Engineer: The target is jac1, the mitochondrial J-type co-chaperone of Schizosaccharomyces pombe: FHSSSCQSEAKNFYKQFEGDISDPPPKGPFDIDLGALKSSYLRKMKTLHPDVAQGKDAALAQRDSAELSKAYNTLKAPLTRAEYILQLQGINPVSEDISNSDPEFLMEIMDVHENISASRDSPEKLLQLSQENQGRKVQEINEIRKAMESSNWDSALLYVNRLRYWNTIDKILHDL

The starting binder is a nanobody of 119 residues: EVQLVESGGGLVQPGGSLTLSCAASGFTFSSEWLAWYRQAPGKKRELVAGITKGGSTVYMDSVKGRFTISRDNAKNSVYLQMNSLRAEDTAVYYCATRVMSKYTYMDVWGQGTLVTVSS

The two are predicted to dock like this:
């Protein structure tokens, strides 16, 4: 897993939790034991708390705790975890060029927006649309898992872009 | 039970026309998008055309201007009008939809109908 890239162990978010969670794909699974991740995070934060450090050591503890919090918040959510894994592979996770040639996805997006527009005055229909969108998100996460665990990075990027859209749909439905 | 049944396939000469039909049952037809896919021997299945509940359409580039998808909600049917047919349009054509749930989806496919474009 070590490469000639300039990534250090301190910059690798998985290394912040070494011994408590598995390695990232392709070496380990995409899924993380979130209980183990949270327990590791809370335990490590206790040793970095500014109240137990003074002066110069307090400033280092605060920087280290901010880095640990960023690592935790990135790895705990499937979308940000997947984006991070793509970055480890040298892939820009926010490229628009990859999402623009999928007419099936375009059709799905158009259908969802039409259904939201038609359902604005019906809380029951809006709830149904939200439940359907959770199904879309789960399916995209399943495809991301398959792709990353088989080192299929082009597919992983495709499904990460799809999941990002469905997260945006969640925000739209929540704000109605 | 959700079912899709295709019909209208057959043998046709290049430049000819053919209309495929898909009859849908077991769900509210007006609430689901529907699509035509095709699979040629040795190739991956590909989306040919799709139509949303509201009637918006999508086409793959190679069929745009030659194929037209439409739906008739009163008959629970979707159609593919294929004009200016070419040898490369030879494939098994499938009608398909997706049924969504909270944690997954299920794709529903017809049995397929063979279109052969040959001189």
């Amino acid at each position: 897993f070590h490469s000639s890239s300039c990534q250090s162990e301190a910059k690798n978010f998985y290394k912040q939790f070494e011994g408590d969670i598995s390695d990232p794909p392709p070496k380990g699974p995409f899924d993380i034991d979130l209980g183990a991740l949270k327990s590791s995070y809370l335990r490590k934060m206790k040793t970095l708390h500014p109240d137990v450090a003074q002066g110069k050591d307090a400033a280092l503890a605060q920087r280290d705790s901010a880095e640990l919090s960023k690592a935790y918040n990135t790895l705990k959510a499937p979308l940000t975890r997947a984006e991070y894994i793509l970055q480890l592979q040298g892939i820009n996770p926010v490229s628009e060029d990859i999402s623009n040639s999928d007419p099936e996805f375009l059709m799905e997006i158009m259908d969802v927006h039409e259904n939201i527009s038609a359902s604005r005055d019906s809380p029951e229909k809006l709830l149904q649309l939200s439940q359907e969108n959770q199904g879309r998100k789960v399916q995209e996460i399943n495809e991301i898992r398959k792709a990353m665990e088989s080192s299929n990075w082009d597919s992983a990027l495709l499904y990460v872009n799809r999941l990002r859209y469905w997260n945006t749909i969640d925000k739209i439905l929540h704000d109605l | 039970e959700v079912q899709l049944v295709e019909s209208g396939g057959g043998l046709v000469q290049p430049g000819g026309s053919l209309t495929l039909s898909c009859a849908a049952s077991g769900f509210t037809f007006s609430s689901e998008w529907l699509a035509w896919y095709r699979q040629a021997p040795g190739k991956k299945r590909e989306l040919v055309a799709g139509i949303t509940k509201g009637g918006s359409t999508v086409y793959m580039d190679s069929v745009k201007g030659r194929f037209t998808i439409s739906r008739d909600n009163a008959k629970n049917s979707v159609y593919l009008q294929m004009n200016s047919l070419r040898a490369e349009d030879t494939a098994v054509y499938y009608c398909a939809t997706r049924v969504m749930s909270k944690y997954t989806y299920m794709d529903v496919w017809g049995q397929g109908t063979l279109v052969t474009v040959s001189s």

Both chains are numbered sequentially, with no antibody scheme. How does it sit?

Analyst: All structures and binding effects here are computed, not measured. The nanobody lies against a helical surface. Its CDR2 covers target M107, M110 and D111 and hydrogen-bonds to E114, while W33 of CDR1 rests on M107. Framework residues Y37 and L47 meet target E104. In CDR3, R98 forms salt bridges with target E104 and E108, and the rest of the loop reaches R136, V138 and Q139.

Engineer: With that as the template, what does M100D do in CDR3?

Analyst: Binder M100 lies against target R136. Aspartate is predicted to be tolerated, and the template stays. It finds no lasting partner, even in R136, and the pose shifts, rearranging the CDR2 contacts.

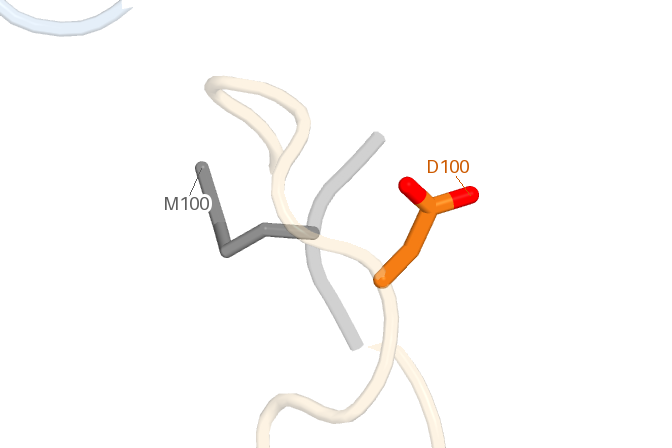
M100D, with the old binder overlaid on the new pose, the old side chain gray and the new orange; target residues, otherwise blue, are too distant to appear. Dashes in these pictures mark polar contacts in a single prediction; the text counts only contacts that most of the models share.

Engineer: And Y103L, in the same loop?

Analyst: The tyrosine touches target V138. With leucine, predicted affinity is lower, so the edit is dropped. Leucine settles against target Q134 and G135, while hydrogen bonds from binder T104 and the K53 backbone disappear. The larger ring may help seat the loop.

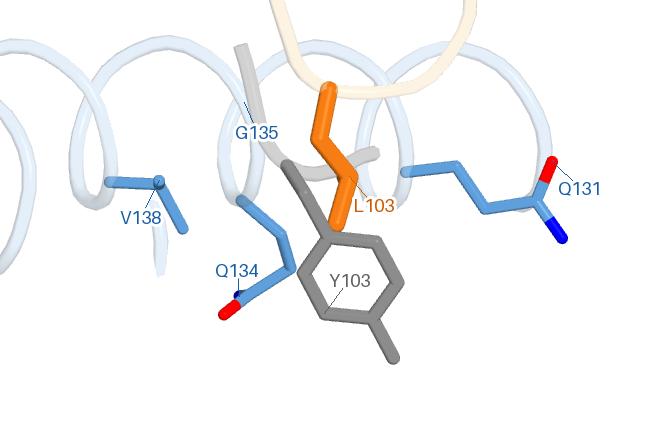
Y103L, with target Q131, Q134, G135 and V138.

Engineer: What about Y105N?

Analyst: This CDR3 tyrosine leans on target Q139. Predicted affinity is about the same, and the template stands. Asparagine makes no steady contact and the pose shifts, suggesting that the ring's contact is dispensable.

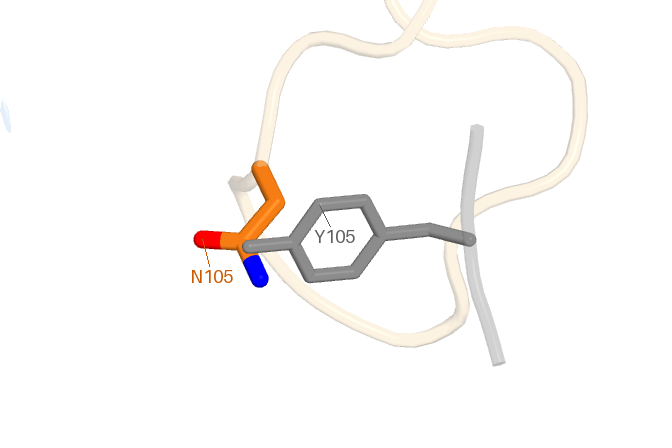
Y105N, with the old binder overlaid on the new pose and no target residue near enough to draw.

Engineer: How does M100W fare?

Analyst: It replaces the methionine lying on target R136. This variant is expected to be a stronger binder and becomes the template. Tryptophan spans target E132, G135 and R136. Binder K102 gains a backbone-to-backbone hydrogen bond with E132, and Y103 meets target Q131 and Q134, although T104 loses its bond to Q139. The broad ring probably covers the helix where glycine leaves room, as methionine and aspartate cannot.

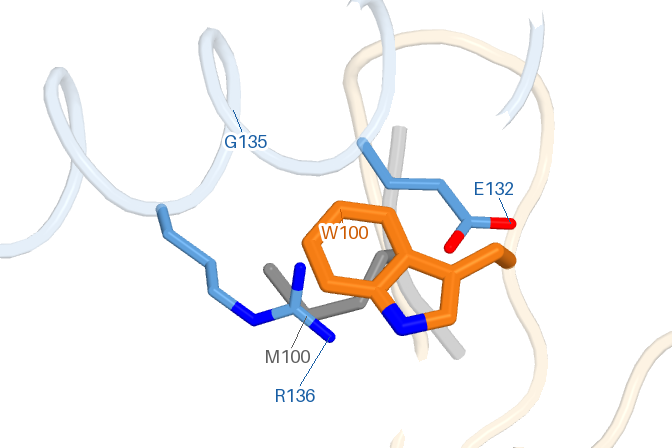
M100W, with target E132, G135 and R136.

Engineer: The next step is T52E, in CDR2.

Analyst: Threonine nestles among target M110, D111 and E114, hydrogen-bonding to E114. The predicted effect is strongly negative, and threonine stays. No reliable pose emerges, so new contacts cannot be read. Plausibly, a longer, negatively charged side chain is both crowded and repelled beside those acids.

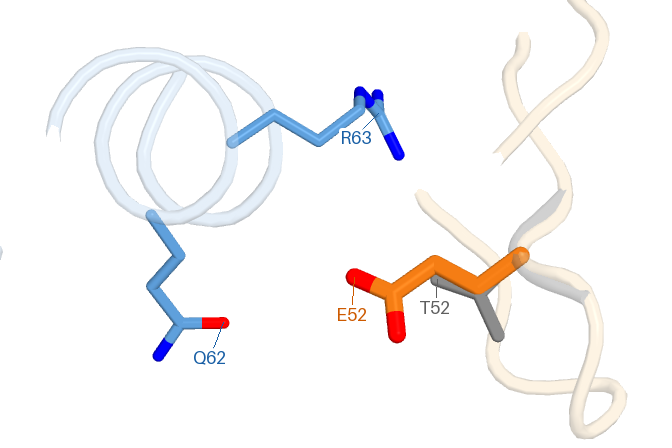
T52E, with the old binder overlaid on the new pose and target Q62 and R63 drawn.

Engineer: And K53R, next door?

Analyst: Lysine bonds to target D111 through its backbone. Arginine leaves predicted affinity essentially unchanged and is not adopted. It keeps that bond, adds a salt bridge to D111 and touches target N115. Binder W33 and V58 lose some packing, which may offset those gains.

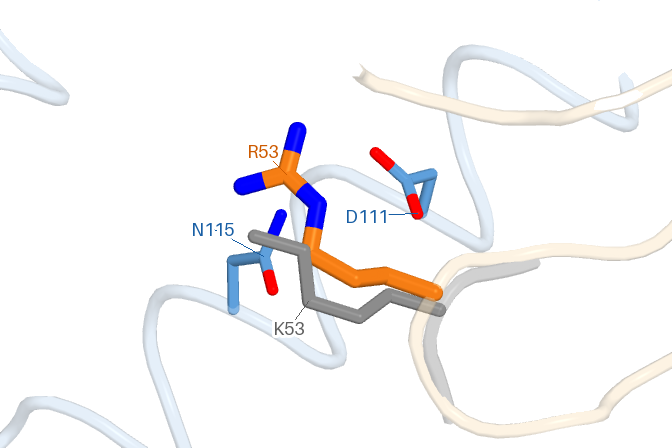
K53R, with target D111 and N115.

Engineer: What about K53N?

Analyst: Again the starting point is lysine's backbone bond to target D111. The edit is predicted to be advantageous and joins M100W in the template. Asparagine retains that bond and adds hydrogen bonds to D111's backbone and side chain and to target N115. The backbone of binder S31 also reaches N115. A short amide, able to donate and accept hydrogen bonds, seems to suit this spot better than a long positive side chain.

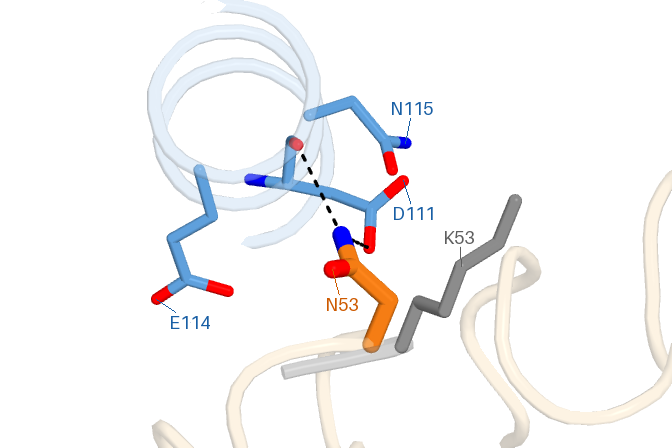
K53N, with target D111, E114 and N115.

Engineer: In CDR1, what does E32R do?

Analyst: The glutamate only grazes target D111. The predicted effect is neutral, so the template holds. Arginine forms a salt bridge with target E132, but that pairing may barely repay the cost of shedding water and fixing a flexible side chain.

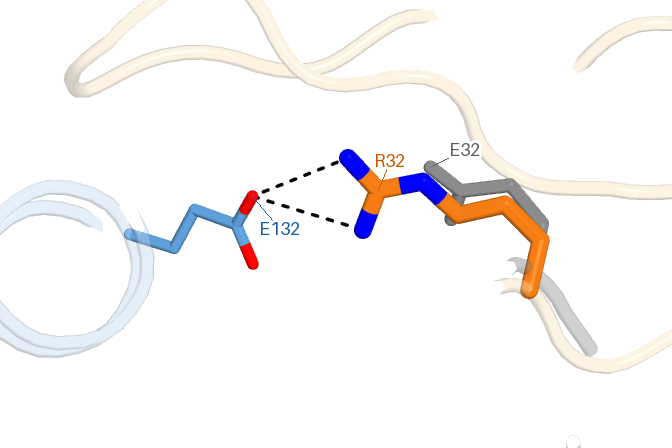
E32R, with target E132.

Engineer: And E32Q?

Analyst: This turns the same acid, at the fringe of target D111, into an amide. It is predicted to be tolerated, without a gain, and is not kept. Glutamine remains just as peripheral, though the backbone of binder W33 picks up a hydrogen bond to D111.

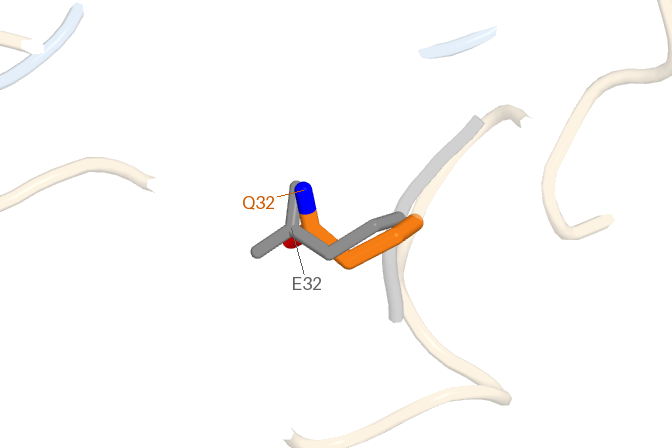
E32Q, with no target residue near enough to draw.

Engineer: Back in CDR2, how does G54Y fare?

Analyst: Glycine's backbone hydrogen-bonds to target E114. The tyrosine variant is expected to be a weaker binder, so glycine remains. The ring lies on target E114 and A118, but the backbone bond goes, as do those from binder S31 and N53. Glycine probably permits a close loop fit that a bulky residue disturbs.

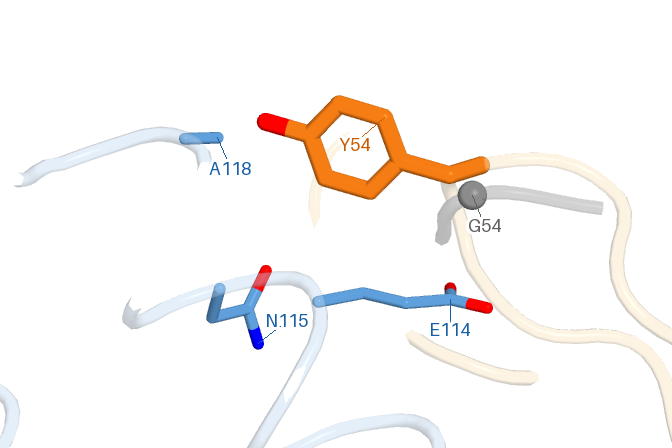
G54Y, with target E114, N115 and A118.

Engineer: What about E32S?

Analyst: The template still has glutamate brushing target D111. With serine, predicted affinity is slightly higher, and the edit is carried forward. Serine also scarcely reaches D111, so the contacts do not explain the gain. Charge removal alone seems insufficient, since glutamine brings no benefit; small size may matter.

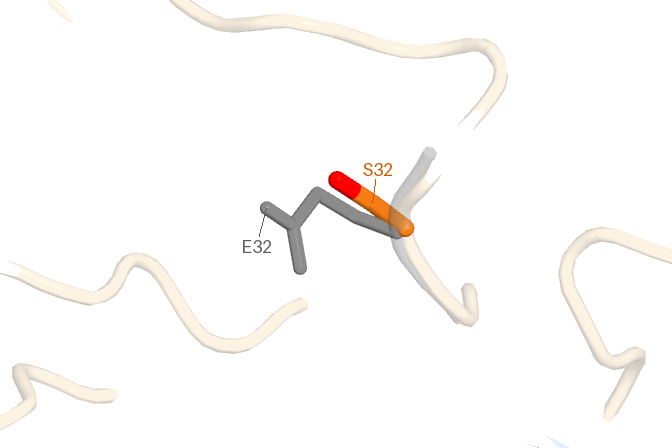
E32S, with no target residue close enough to show.

Engineer: The next step is its neighbor, S31Y.

Analyst: Binder S31 holds target N115 through its backbone. Predicted affinity hardly moves, and serine stays. Tyrosine preserves that bond and adds packing and a hydrogen bond with target K125. Perhaps that lysine is too mobile to offer much.

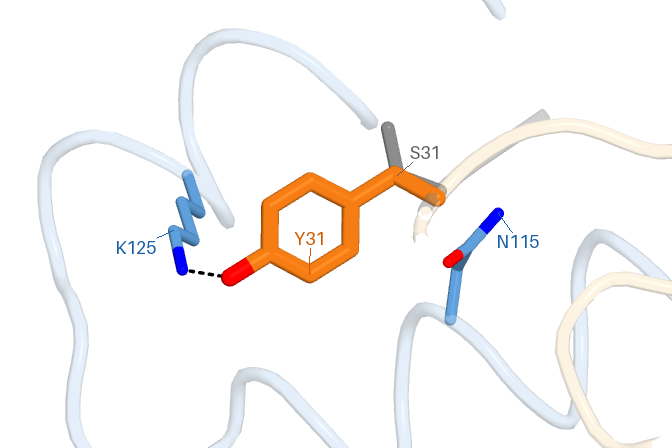
S31Y, with target N115 and K125.

Engineer: And W33H?

Analyst: This CDR1 tryptophan covers target M107 and D111. Histidine is predicted to be tolerated, leaving the template as it is. It touches the same residues and hydrogen-bonds to D111, while binder T52 loses contact with M107. A smaller, more polar ring apparently serves about equally well.

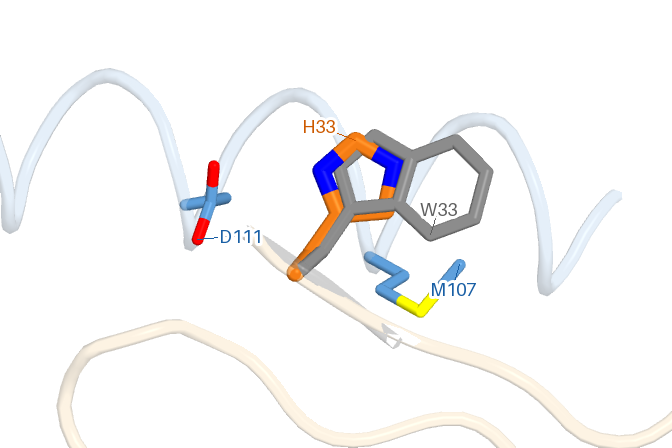
W33H, with target M107 and D111.

Engineer: What does K102Q do in CDR3?

Analyst: Lysine rests against target Q131, and its backbone bonds to that of E132. The predicted effect is neutral, so lysine is retained. Glutamine reproduces both interactions, which suggests that neither needs the positive charge.

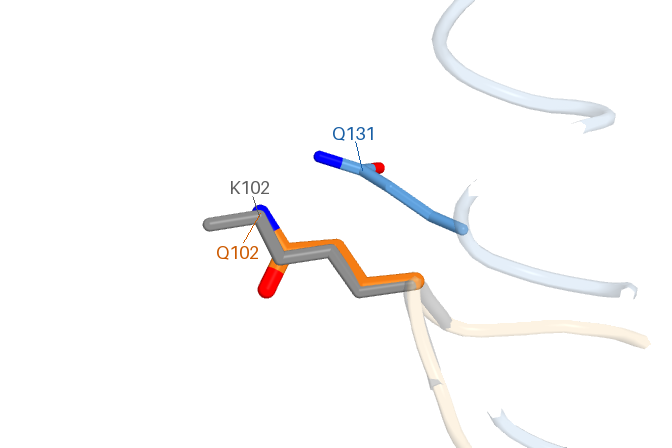
K102Q, with target Q131.

Engineer: Which design comes out best overall?

Analyst: E32S/K53N/M100W, which has a confidently modelled interface and is expected to be a far stronger binder than the start: EVQLVESGGGLVQPGGSLTLSCAASGFTFSSSWLAWYRQAPGKKRELVAGITNGGSTVYMDSVKGRFTISRDNAKNSVYLQMNSLRAEDTAVYYCATRVWSKYTYMDVWGQGTLVTVSS

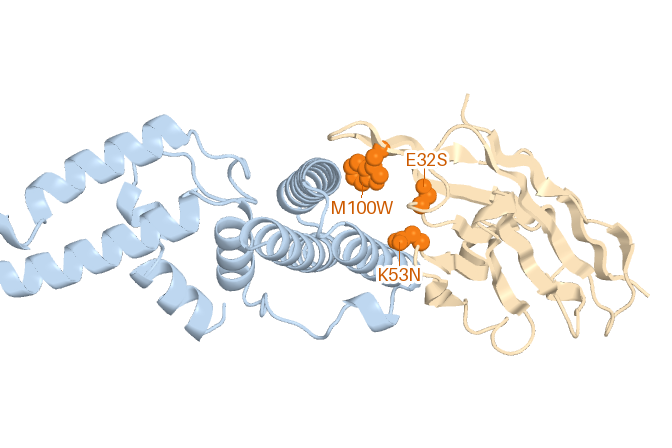
The whole final complex, with the target pale blue, the binder pale orange and the E32S/K53N/M100W side chains as orange spheres.

Engineer: So what does this target want from a binder?

Analyst: The predictions favor compact, uncharged hydrogen-bonding residues facing target D111, E114 and N115: binder T52, N53 and S56, with glycine at 54. They favor a broad aromatic at binder 100, over target E132 and R136, tyrosine over leucine at 103 and, slightly, serine at 32.

Binder W33, L47 and V58 cover the hydrophobic stretch around target P103 and M107, and histidine also serves at 33. Binder Y37 and R98 engage target E104 and E108, though no edit tests them.

The predictions argue against glutamate at 52 above all, and against bulk at 54. Although the site is acidic, new salt bridges from binder 32 or 53 bring no predicted gain, so close fit appears to count for more than added positive charge.